# Interface substitutions in an antibody Fv against an eL8/eL30/eS12/Gadd45 domain protein

The target was the ribosomal protein eL8/eL30/eS12/Gadd45 domain-containing protein from Opisthokonta.

Target sequence: MAKKKQVLEGISFKLPLAIKTGKYAVGYRQTLRLLRKNEVKYLVVAANFPSVLRKKLEYYSALLGDLPLTIYSGNNNELAKLCEFKHRASVVSILDEGEADLLGIQG

Starting Fv, with heavy (HC) and light (LC) chains each numbered sequentially: VH: QVQLQQPGTELVNPGASLKMSCKTSGYTFIGFNIHWVKQTPGQGLEWIGAIIPLNGGTSYSQKFKGKATLTTDTSSSTAYMQLSSLTSEDSAVYYCARAKRGKLDYWGQGTSVTVSS VL: QIVLTQSPSSLAVSVGEKVTLSCKSSQSLYLSDLQKNILAWYQQKSGRSPKLLLHWASTRASGVPDRFTGSGSGTDFTLTISSVKAEDLAVYYCQQLDPEEPTFGGGTKLEIK

Co-folded model of the target and the binder:
């Protein structure tokens, strides 16, 4: 039996819910500012986010206690569409996941 | 009330293996990493490795690869370190410590290991 | 791998004196993106486990007295005890926090005359 509800429980479902019901920020420079303050709970990056900068975020995630980081399968245009943002988004920082259970994401 | 409890003393024979425990309490076990540190009496501290209880991931100092193996049992909130092929060079105090952002904020009392000569 | 060199190896001072302990790193520990130096200081009294004193090079851990201050950036770091008390008898260690392989300095033993 196909598990259509798995699609609804993935990052494509949970991220818009976290944005609607929680607290977030967009952009790499904003992400760095929030990392300095230890306010980031979850990171999402677009598939076309530059690998040099993604490696830096992975390093900072490890330094700050293995902060969760997910690479969204879509590019920065598709990530913005998913989140209903007005502009492209390469990095989304979640400060408060609201009603979403981002740490419960399967695979 | 964060606590890391370690056995106080272990006497072991050369060539044997030793698995020592680090039982934690007072915090959410999977929320923090556990680091292990060796101290030879009167000498400095040496980082052995770390384990991420959330997913079992490990990292080891180059010196201790093949010597130390780190595991956890999440159901008992306990971290373990196994030392293999013990020699007199392994006689030391071994600490476990909880890491908060890489900083070792709570330490166990240490396990004093003596490998008989 | 990053090597930390602490100096002096030991020293003895009188109560009330100012003490300066050095930790030098083989590589810069300053992360410009985070505006942080990834260095910690620990105090270890005889027979006890180490205790965290400072993190991010200069931020005191909870409960650590004001007389302990950290300074420096990049490769050169200093722990200063402004007026030593008898209870400060200990070995002091620095640690660099690179998550791939954190390393400790060799320690400085502080004795009270």
């Amino acid at each position: 039996m196909a598990k259509k509800k798995q699609v609804l429980e993935g990052i494509s479902f949970k991220l818009p819910l976290a944005i609607k019901t929680g607290k977030y920020a967009v952009g790499y420079r904003q992400t760095l500012r929030l990392l300095r303050k230890n306010e980031v709970k979850y990171l999402v990056v677009a598939a076309n986010f530059p690998s040099v900068l993604r490696k830096k975020l992975e390093y900072y995630s490890a330094l700050l206690g293995d902060l969760p980081l997910t690479i969204y399968s879509g590019n920065n245009n598709e990530l913005a569409k998913l989140c209903e943002f007005k502009h492209r988004a390469s990095v989304v920082s979640i400060l408060d996941e609201g009603e979403a259970d981002l740490l419960g994401i399967q695979g | 009330q964060v606590q890391l409890q370690q056995p106080g003393t272990e006497l072991v024979n050369p060539g044997a293996s030793l698995k020592m425990s680090c039982k934690t309490s007072g915090y959410t076990f999977i929320g923090f990493n556990i680091h292990w540190v060796k101290q030879t009496p009167g000498q400095g501290l040496e980082w052995i490795g770390a384990i991420i209880p959330l997913n079992g991931g490990t990292s080891y100092s180059q010196k201790f690869k093949g010597k130390a193996t780190l595991t956890t049992d999440t159901s008992s909130s306990t971290a373990y370190m196994q030392l293999s092929s013990l020699t007199s060079e392994d006689s030391a105090v071994y600490y476990c410590a909880r890491a908060k952002r890489g900083k070792l904020d709570y330490w166990g009392q240490g396990t004093s290991v003596t490998v008989s000569s | 791998q990053i090597v930390l060199t602490q100096s002096p190896s030991s020293l003895a001072v009188s109560v009330g004196e100012k003490v300066t302990l050095s930790c030098k790193s083989s590589q810069s520990l300053y992360l410009s993106d985070l505006q942080k130096n990834i260095l910690a200081w620990y105090q270890q009294k005889s027979g006890r486990s180490p205790k965290l004193l400072l993190h991010w090079a200069s931020t005191r851990a909870s409960g650590v007295p004001d007389r302990f201050t950290g300074s420096g950036s990049g490769t050169d770091f200093t722990l200063t005890i402004s007026s030593v008390k008898a209870e400060d008898l200990a070995v002091y260690y620095c640690q660099q926090l690179d998550p791939e392989e954190p390393t400790f300095g060799g320690g400085t033993k502080l004795e009270i005359k």

All structures and substitution effects were predicted by computation, and none was measured experimentally.

## The heavy chain and the target loop around Asp66

The first mutant, HC p.Ala99Leu, replaced a CDR-H3 alanine that had no stable target contact. Predicted affinity increased greatly, and this mutant became the running best. The pose shifted, and the leucine settled against target Leu64 and Gly65, probably covering surface that alanine could not reach. HC Ile30 now met target Leu103 and HC Phe32 met target Asp66, while HC Arg101 stopped packing against target Leu64. HC Asn33 exchanged its hydrogen bond to target Asp66 for a main-chain bond with Gly65.

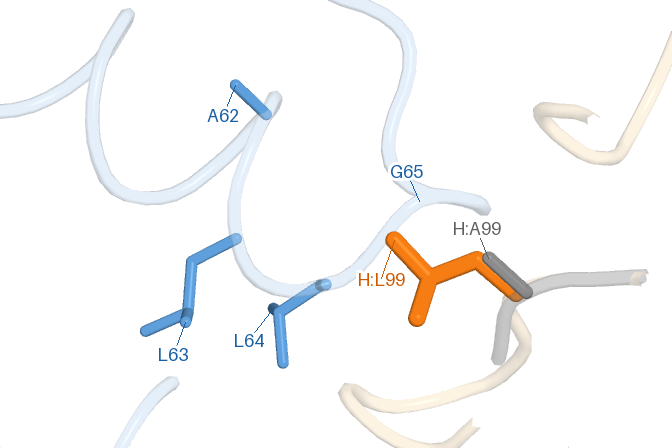
HC p.Ala99Leu near target Leu64 and Gly65, with the earlier binder superposed on the new pose (old side chain gray, new orange, target residues blue). The close-ups each come from a single predicted structure, whose polar contacts are dashed; some don't hold up in repeat predictions, and the text doesn't count them.

HC p.Phe32Trp enlarged the CDR-H1 ring lying against target Asp66. It was predicted to be damaging. Tryptophan touched the same residue, so the contacts did not explain the loss.

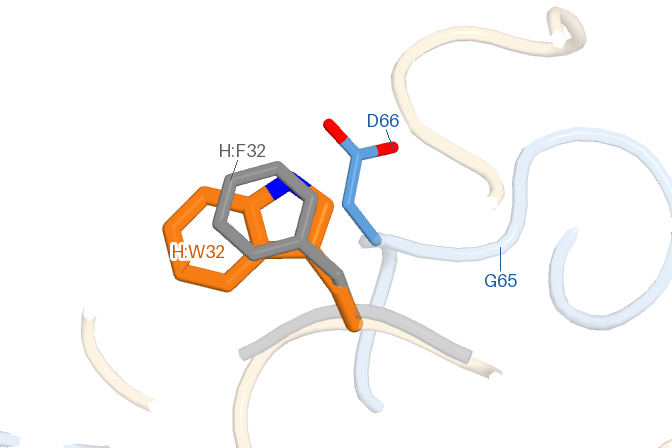
HC p.Phe32Trp beside target Gly65 and Asp66.

HC p.Arg101Lys/p.Gly102Ser was combined with LC p.Leu97Met. The arginine had formed a salt bridge with target Asp66 and hydrogen bonds to target Asn38 and the Val40 and Asp66 backbone. Both HC residues had main-chain bonds to target Leu64, and LC Leu97 grazed target Leu63. Predicted affinity decreased sharply. In a shifted pose, lysine retained only packing with Asn38, serine leaned on Leu63, and methionine remained marginal. Loss of the CDR-H3 hydrogen bonds was a plausible cause, although no substitution was isolated.

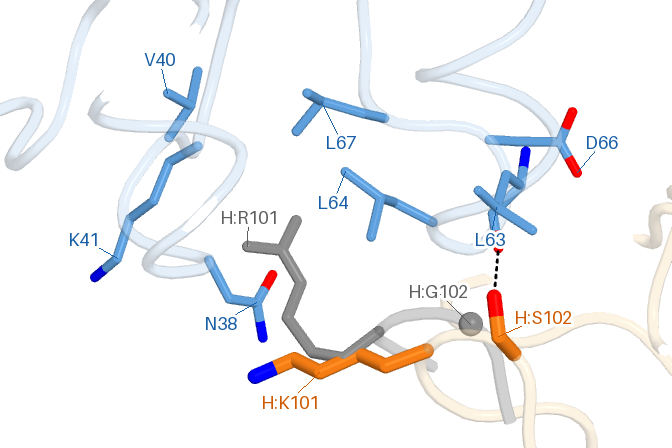
HC p.Arg101Lys/p.Gly102Ser with target Asn38, Leu63, Leu64 and Asp66.

HC p.Arg101Ser shortened the same arginine, which also lay near the like charge of target Lys41. The substitution was predicted to be tolerated, and the running best stood. Serine gave up the salt bridge but hydrogen-bonded to target Asn38 and Asp66 and kept the main-chain bond to Leu64. These bonds therefore seemed to matter more than charge or length.

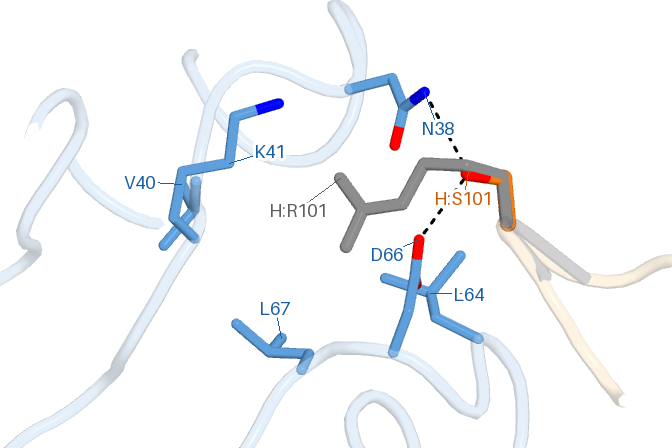
HC p.Arg101Ser with target Asn38, Lys41, Leu64 and Asp66.

## The target helix at Tyr59 and the edge at Leu103

In CDR-L3, LC p.Pro99Ile replaced a proline nestled against target Tyr59, Ala62 and Leu63. It was predicted to be severely damaging. Isoleucine reached only Tyr59 and Ala62, while LC Trp56 lost Leu63 and LC Asp98 lost its packing against Tyr59. The compact, rigid proline may have helped seat its neighbours on the helix.

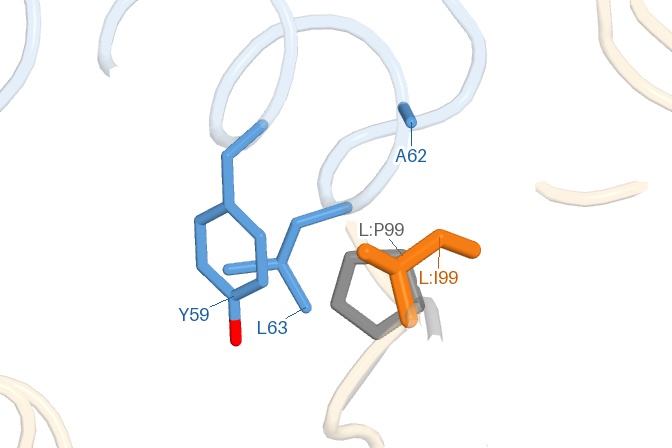
LC p.Pro99Ile facing target Tyr59, Ala62 and Leu63.

HC p.Ile30Lys put a charge where isoleucine had rested on target Leu103. Predicted affinity was essentially unchanged, and isoleucine was retained. Lysine hydrogen-bonded to the backbone of target Leu103 and Ile105, apparently an even trade for the nonpolar contact.

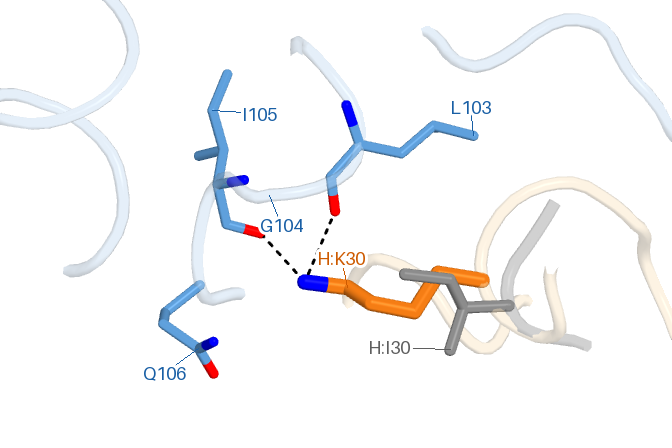
HC p.Ile30Lys near target Leu103 and Ile105.

HC p.Ile30Asn/p.Gly31Thr/p.Leu54Ile altered that isoleucine, a glycine skimming target Gly65, Asp66 and Leu103, and a CDR-H2 leucine touching target Pro68. The combination was predicted to be tolerated but was not carried forward. Asparagine made no stable contact, threonine stayed peripheral, and HC Ile54 met target Leu103, perhaps compensating for the contact lost at HC position 30.

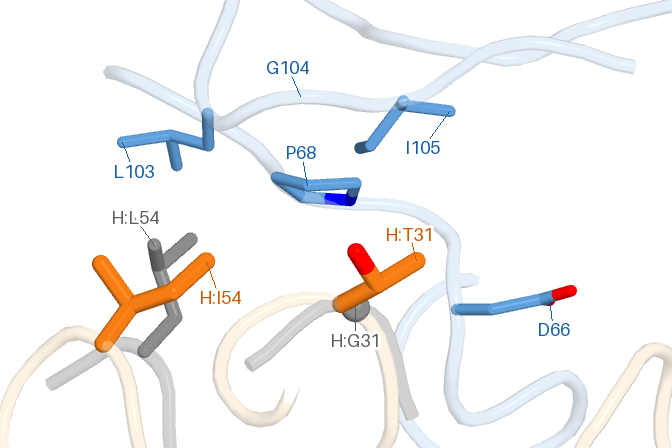
HC p.Gly31Thr/p.Leu54Ile with target Asp66, Pro68 and Leu103.

## The light-chain loops and the target helices

LC p.Ile38Pro/p.Leu97Ile/p.Pro99Lys changed three residues around target Leu63, which LC Ile38 and Pro99 pressed against and LC Leu97 only brushed. A large decrease in predicted affinity followed. The complex could not be modelled reliably, leaving the new contacts unknown. Proline may have distorted CDR-L1, or lysine may have suited the nonpolar patch poorly.

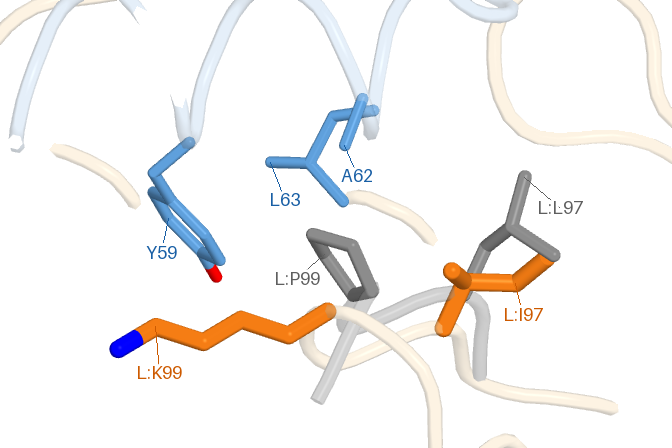
LC p.Leu97Ile/p.Pro99Lys with target Tyr59, Ala62 and Leu63.

HC p.Ile30Leu, at the contact with target Leu103, accompanied LC p.Asp33Ser/p.Leu34Glu. In CDR-L1, Asp33 had formed a salt bridge with target Lys56, hydrogen-bonded to target Tyr60 and Arg36, and touched target Leu32. LC Leu34 had lain against target Leu35 and Tyr60. The mutant was predicted to be highly damaging, and no dependable binding orientation emerged. Removing a salt bridge and charging a hydrophobic contact could both have contributed.

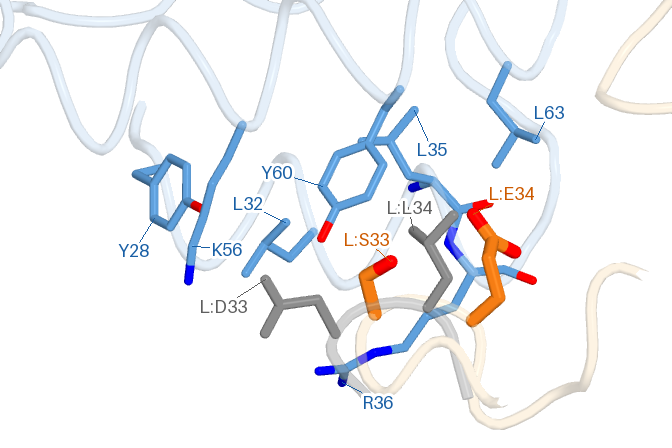
LC p.Asp33Ser/p.Leu34Glu superposed on the earlier design's pose, with target Leu35, Arg36, Lys56 and Tyr60.

LC p.Pro99Leu placed a longer side chain at the proline's contact with target Tyr59, Ala62 and Leu63. Predicted affinity decreased. Leucine preserved those contacts, but LC Trp56 parted from Leu63, and LC Asp98 lost its hydrogen bond and packing with Tyr59. Hydrophobicity alone appeared unable to replace the shape of proline.

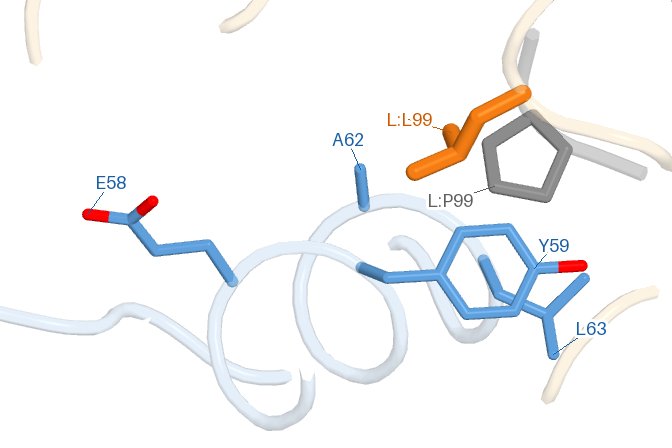
LC p.Pro99Leu beside target Tyr59, Ala62 and Leu63.

HC p.Gly31Lys was joined with LC p.Asp98Ile/p.Pro99Asp. The glycine had lightly touched target Gly65, Asp66 and Leu103, the aspartate had hydrogen-bonded to target Tyr59, and the proline had occupied its helical patch. Predicted affinity decreased steeply. HC Lys31 reached Leu103 and LC Ile98 made a backbone hydrogen bond with Tyr59, but LC Asp99 scarcely met that tyrosine. A carboxylate probably fitted this nonpolar site badly, though its effect was not separated from the others.

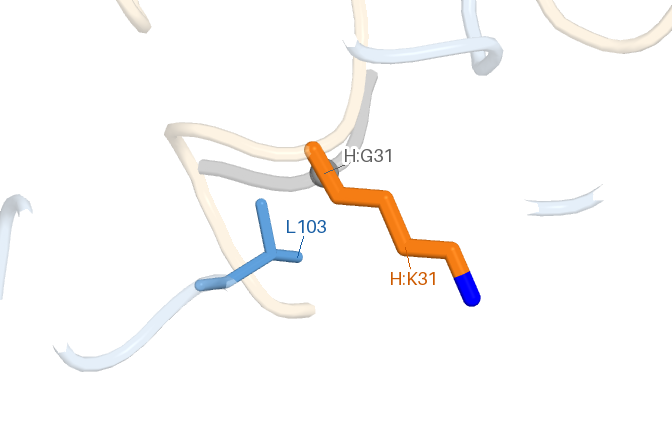
HC p.Gly31Lys next to target Leu103.

LC p.Gln35Asp introduced an acid where glutamine had lain along target Arg36. It was predicted to be tolerated, leaving the running best in place. Aspartate hardly reached the arginine, although LC Ser32 gained a backbone hydrogen bond with it. The side chain was presumably too short for a salt bridge.

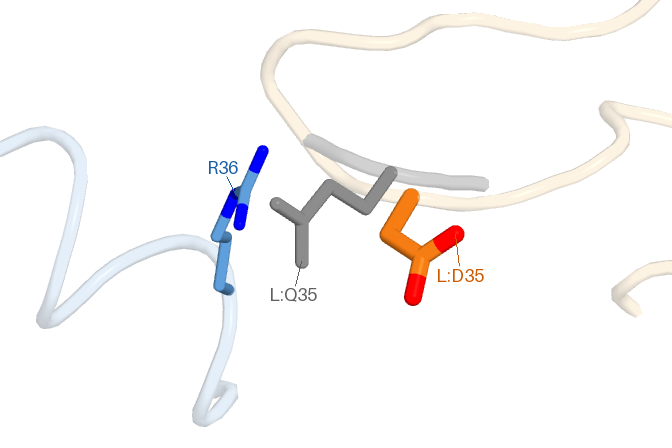
LC p.Gln35Asp next to target Arg36.

LC p.Pro99Tyr set an aromatic ring where proline met target Tyr59, Ala62 and Leu63. The change was predicted to be damaging. Tyrosine contacted only Tyr59, and LC Trp56 again lost Leu63, although HC Lys100 gained contact with target Asp66. The ring was probably unable to sit as proline did.

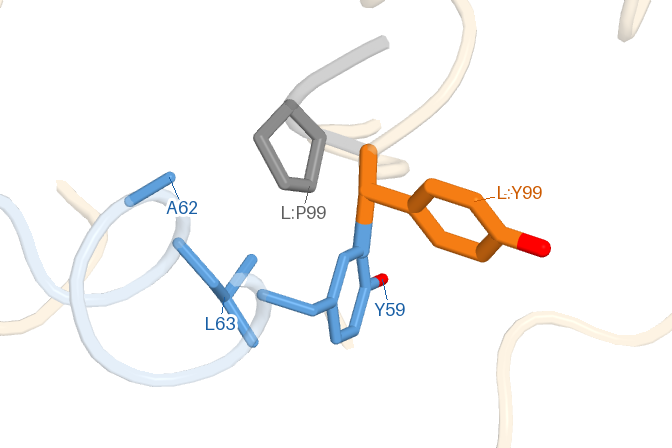
LC p.Pro99Tyr with target Tyr59, Ala62 and Leu63.

LC p.Pro99Ala presented a methyl group to the same target residues. Predicted affinity decreased. Alanine touched all of them and added a backbone hydrogen bond with Tyr59, yet LC Trp56 lost target Leu63, as with every single substitution of this proline. This suggested that the site depended on proline's geometry as well as its small size.

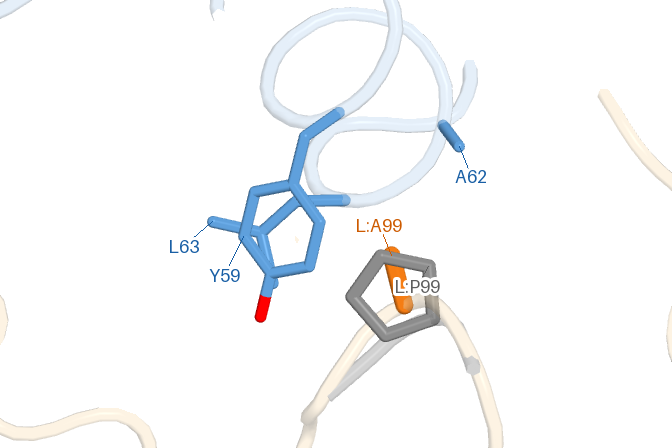
LC p.Pro99Ala with target Tyr59, Ala62 and Leu63.

## Charged target residues flanking the hydrophobic patch

HC p.Gly31Ser/p.Phe32His was paired with LC p.Gln35Glu. The glycine had bordered target Gly65, Asp66 and Leu103, the phenylalanine had touched Asp66, and the glutamine had rested on target Arg36. The mutant was predicted to be advantageous and became the running best. Serine and histidine kept their predecessors' contacts, while glutamate added a salt bridge to Arg36. Being one methylene longer than aspartate probably let it reach, but the gain could not be assigned to that substitution alone.

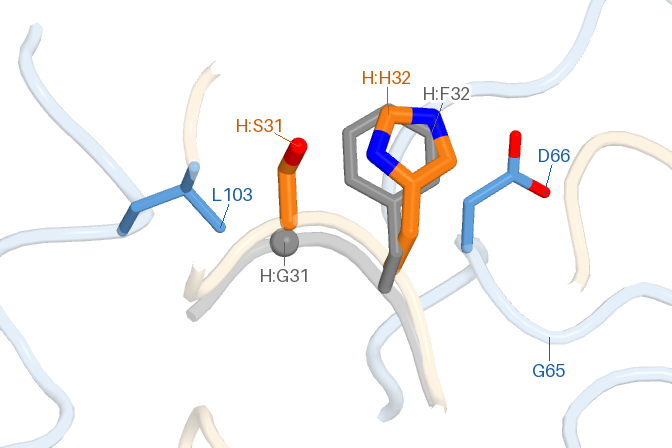
HC p.Gly31Ser/p.Phe32His with target Gly65, Asp66 and Leu103.

On this background, HC p.Leu99Trp was combined with LC p.Asp33Glu/p.Pro99Asp. The leucine had covered target Leu64 and Gly65, the aspartate had bonded to target Arg36, Lys56 and Tyr60, and the proline had met target Tyr59, Ala62 and Leu63. Predicted affinity decreased greatly, and the Fv could not be placed with confidence. Excess bulk, altered salt-bridge geometry and charge on a nonpolar patch were all possible causes.

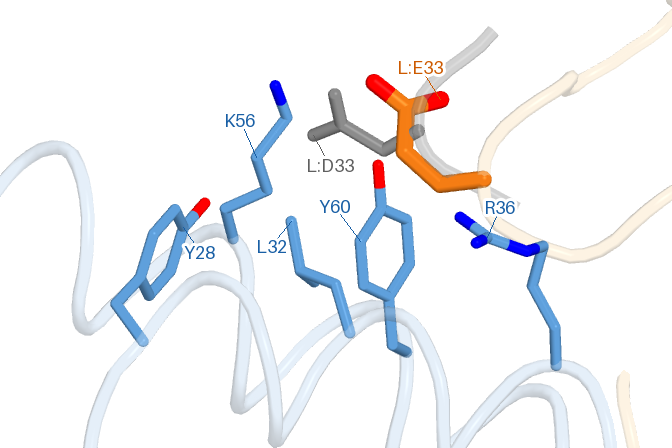
LC p.Asp33Glu with target Arg36, Lys56 and Tyr60.

## The interface as a whole

The best design overall carried HC p.Gly31Ser/p.Phe32His/p.Ala99Leu and LC p.Gln35Glu. Its interface was modelled with confidence, and its predicted affinity was far above that of the starting Fv.

Final sequence: VH: QVQLQQPGTELVNPGASLKMSCKTSGYTFISHNIHWVKQTPGQGLEWIGAIIPLNGGTSYSQKFKGKATLTTDTSSSTAYMQLSSLTSEDSAVYYCARLKRGKLDYWGQGTSVTVSS VL: QIVLTQSPSSLAVSVGEKVTLSCKSSQSLYLSDLEKNILAWYQQKSGRSPKLLLHWASTRASGVPDRFTGSGSGTDFTLTISSVKAEDLAVYYCQQLDPEEPTFGGGTKLEIK

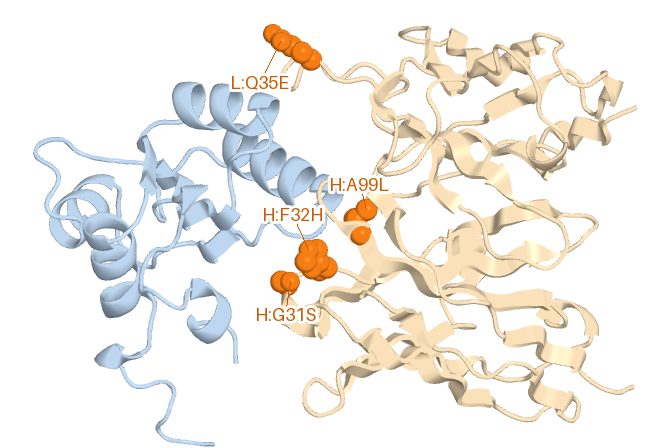
The final complex, with the target pale blue, the binder pale orange and side chains differing from the start as orange spheres.

The predictions favored close nonpolar coverage of the target from Tyr59 to Gly65. Leucine at HC position 99 gave the only gain traced to a single substitution, and proline at LC position 99 outperformed every replacement tried, with LC Ile38 and Trp56 also covering target Leu63. Around this core, they favored a hydrogen-bonding residue, arginine or serine, at HC position 101, with the CDR-H3 main-chain bonds to target Leu64 intact.

Less directly, the combined mutants supported LC Asp33 opposite target Lys56, a hydrophobic LC Leu34 against target Leu35 and Tyr60, and LC Glu35 reaching target Arg36. HC positions 30, 31 and 54 accepted some variation. The predictions disfavored tryptophan at HC position 32, replacement of LC Pro99, and combinations that charged the hydrophobic core contacts or dismantled the CDR-H3 hydrogen bonds.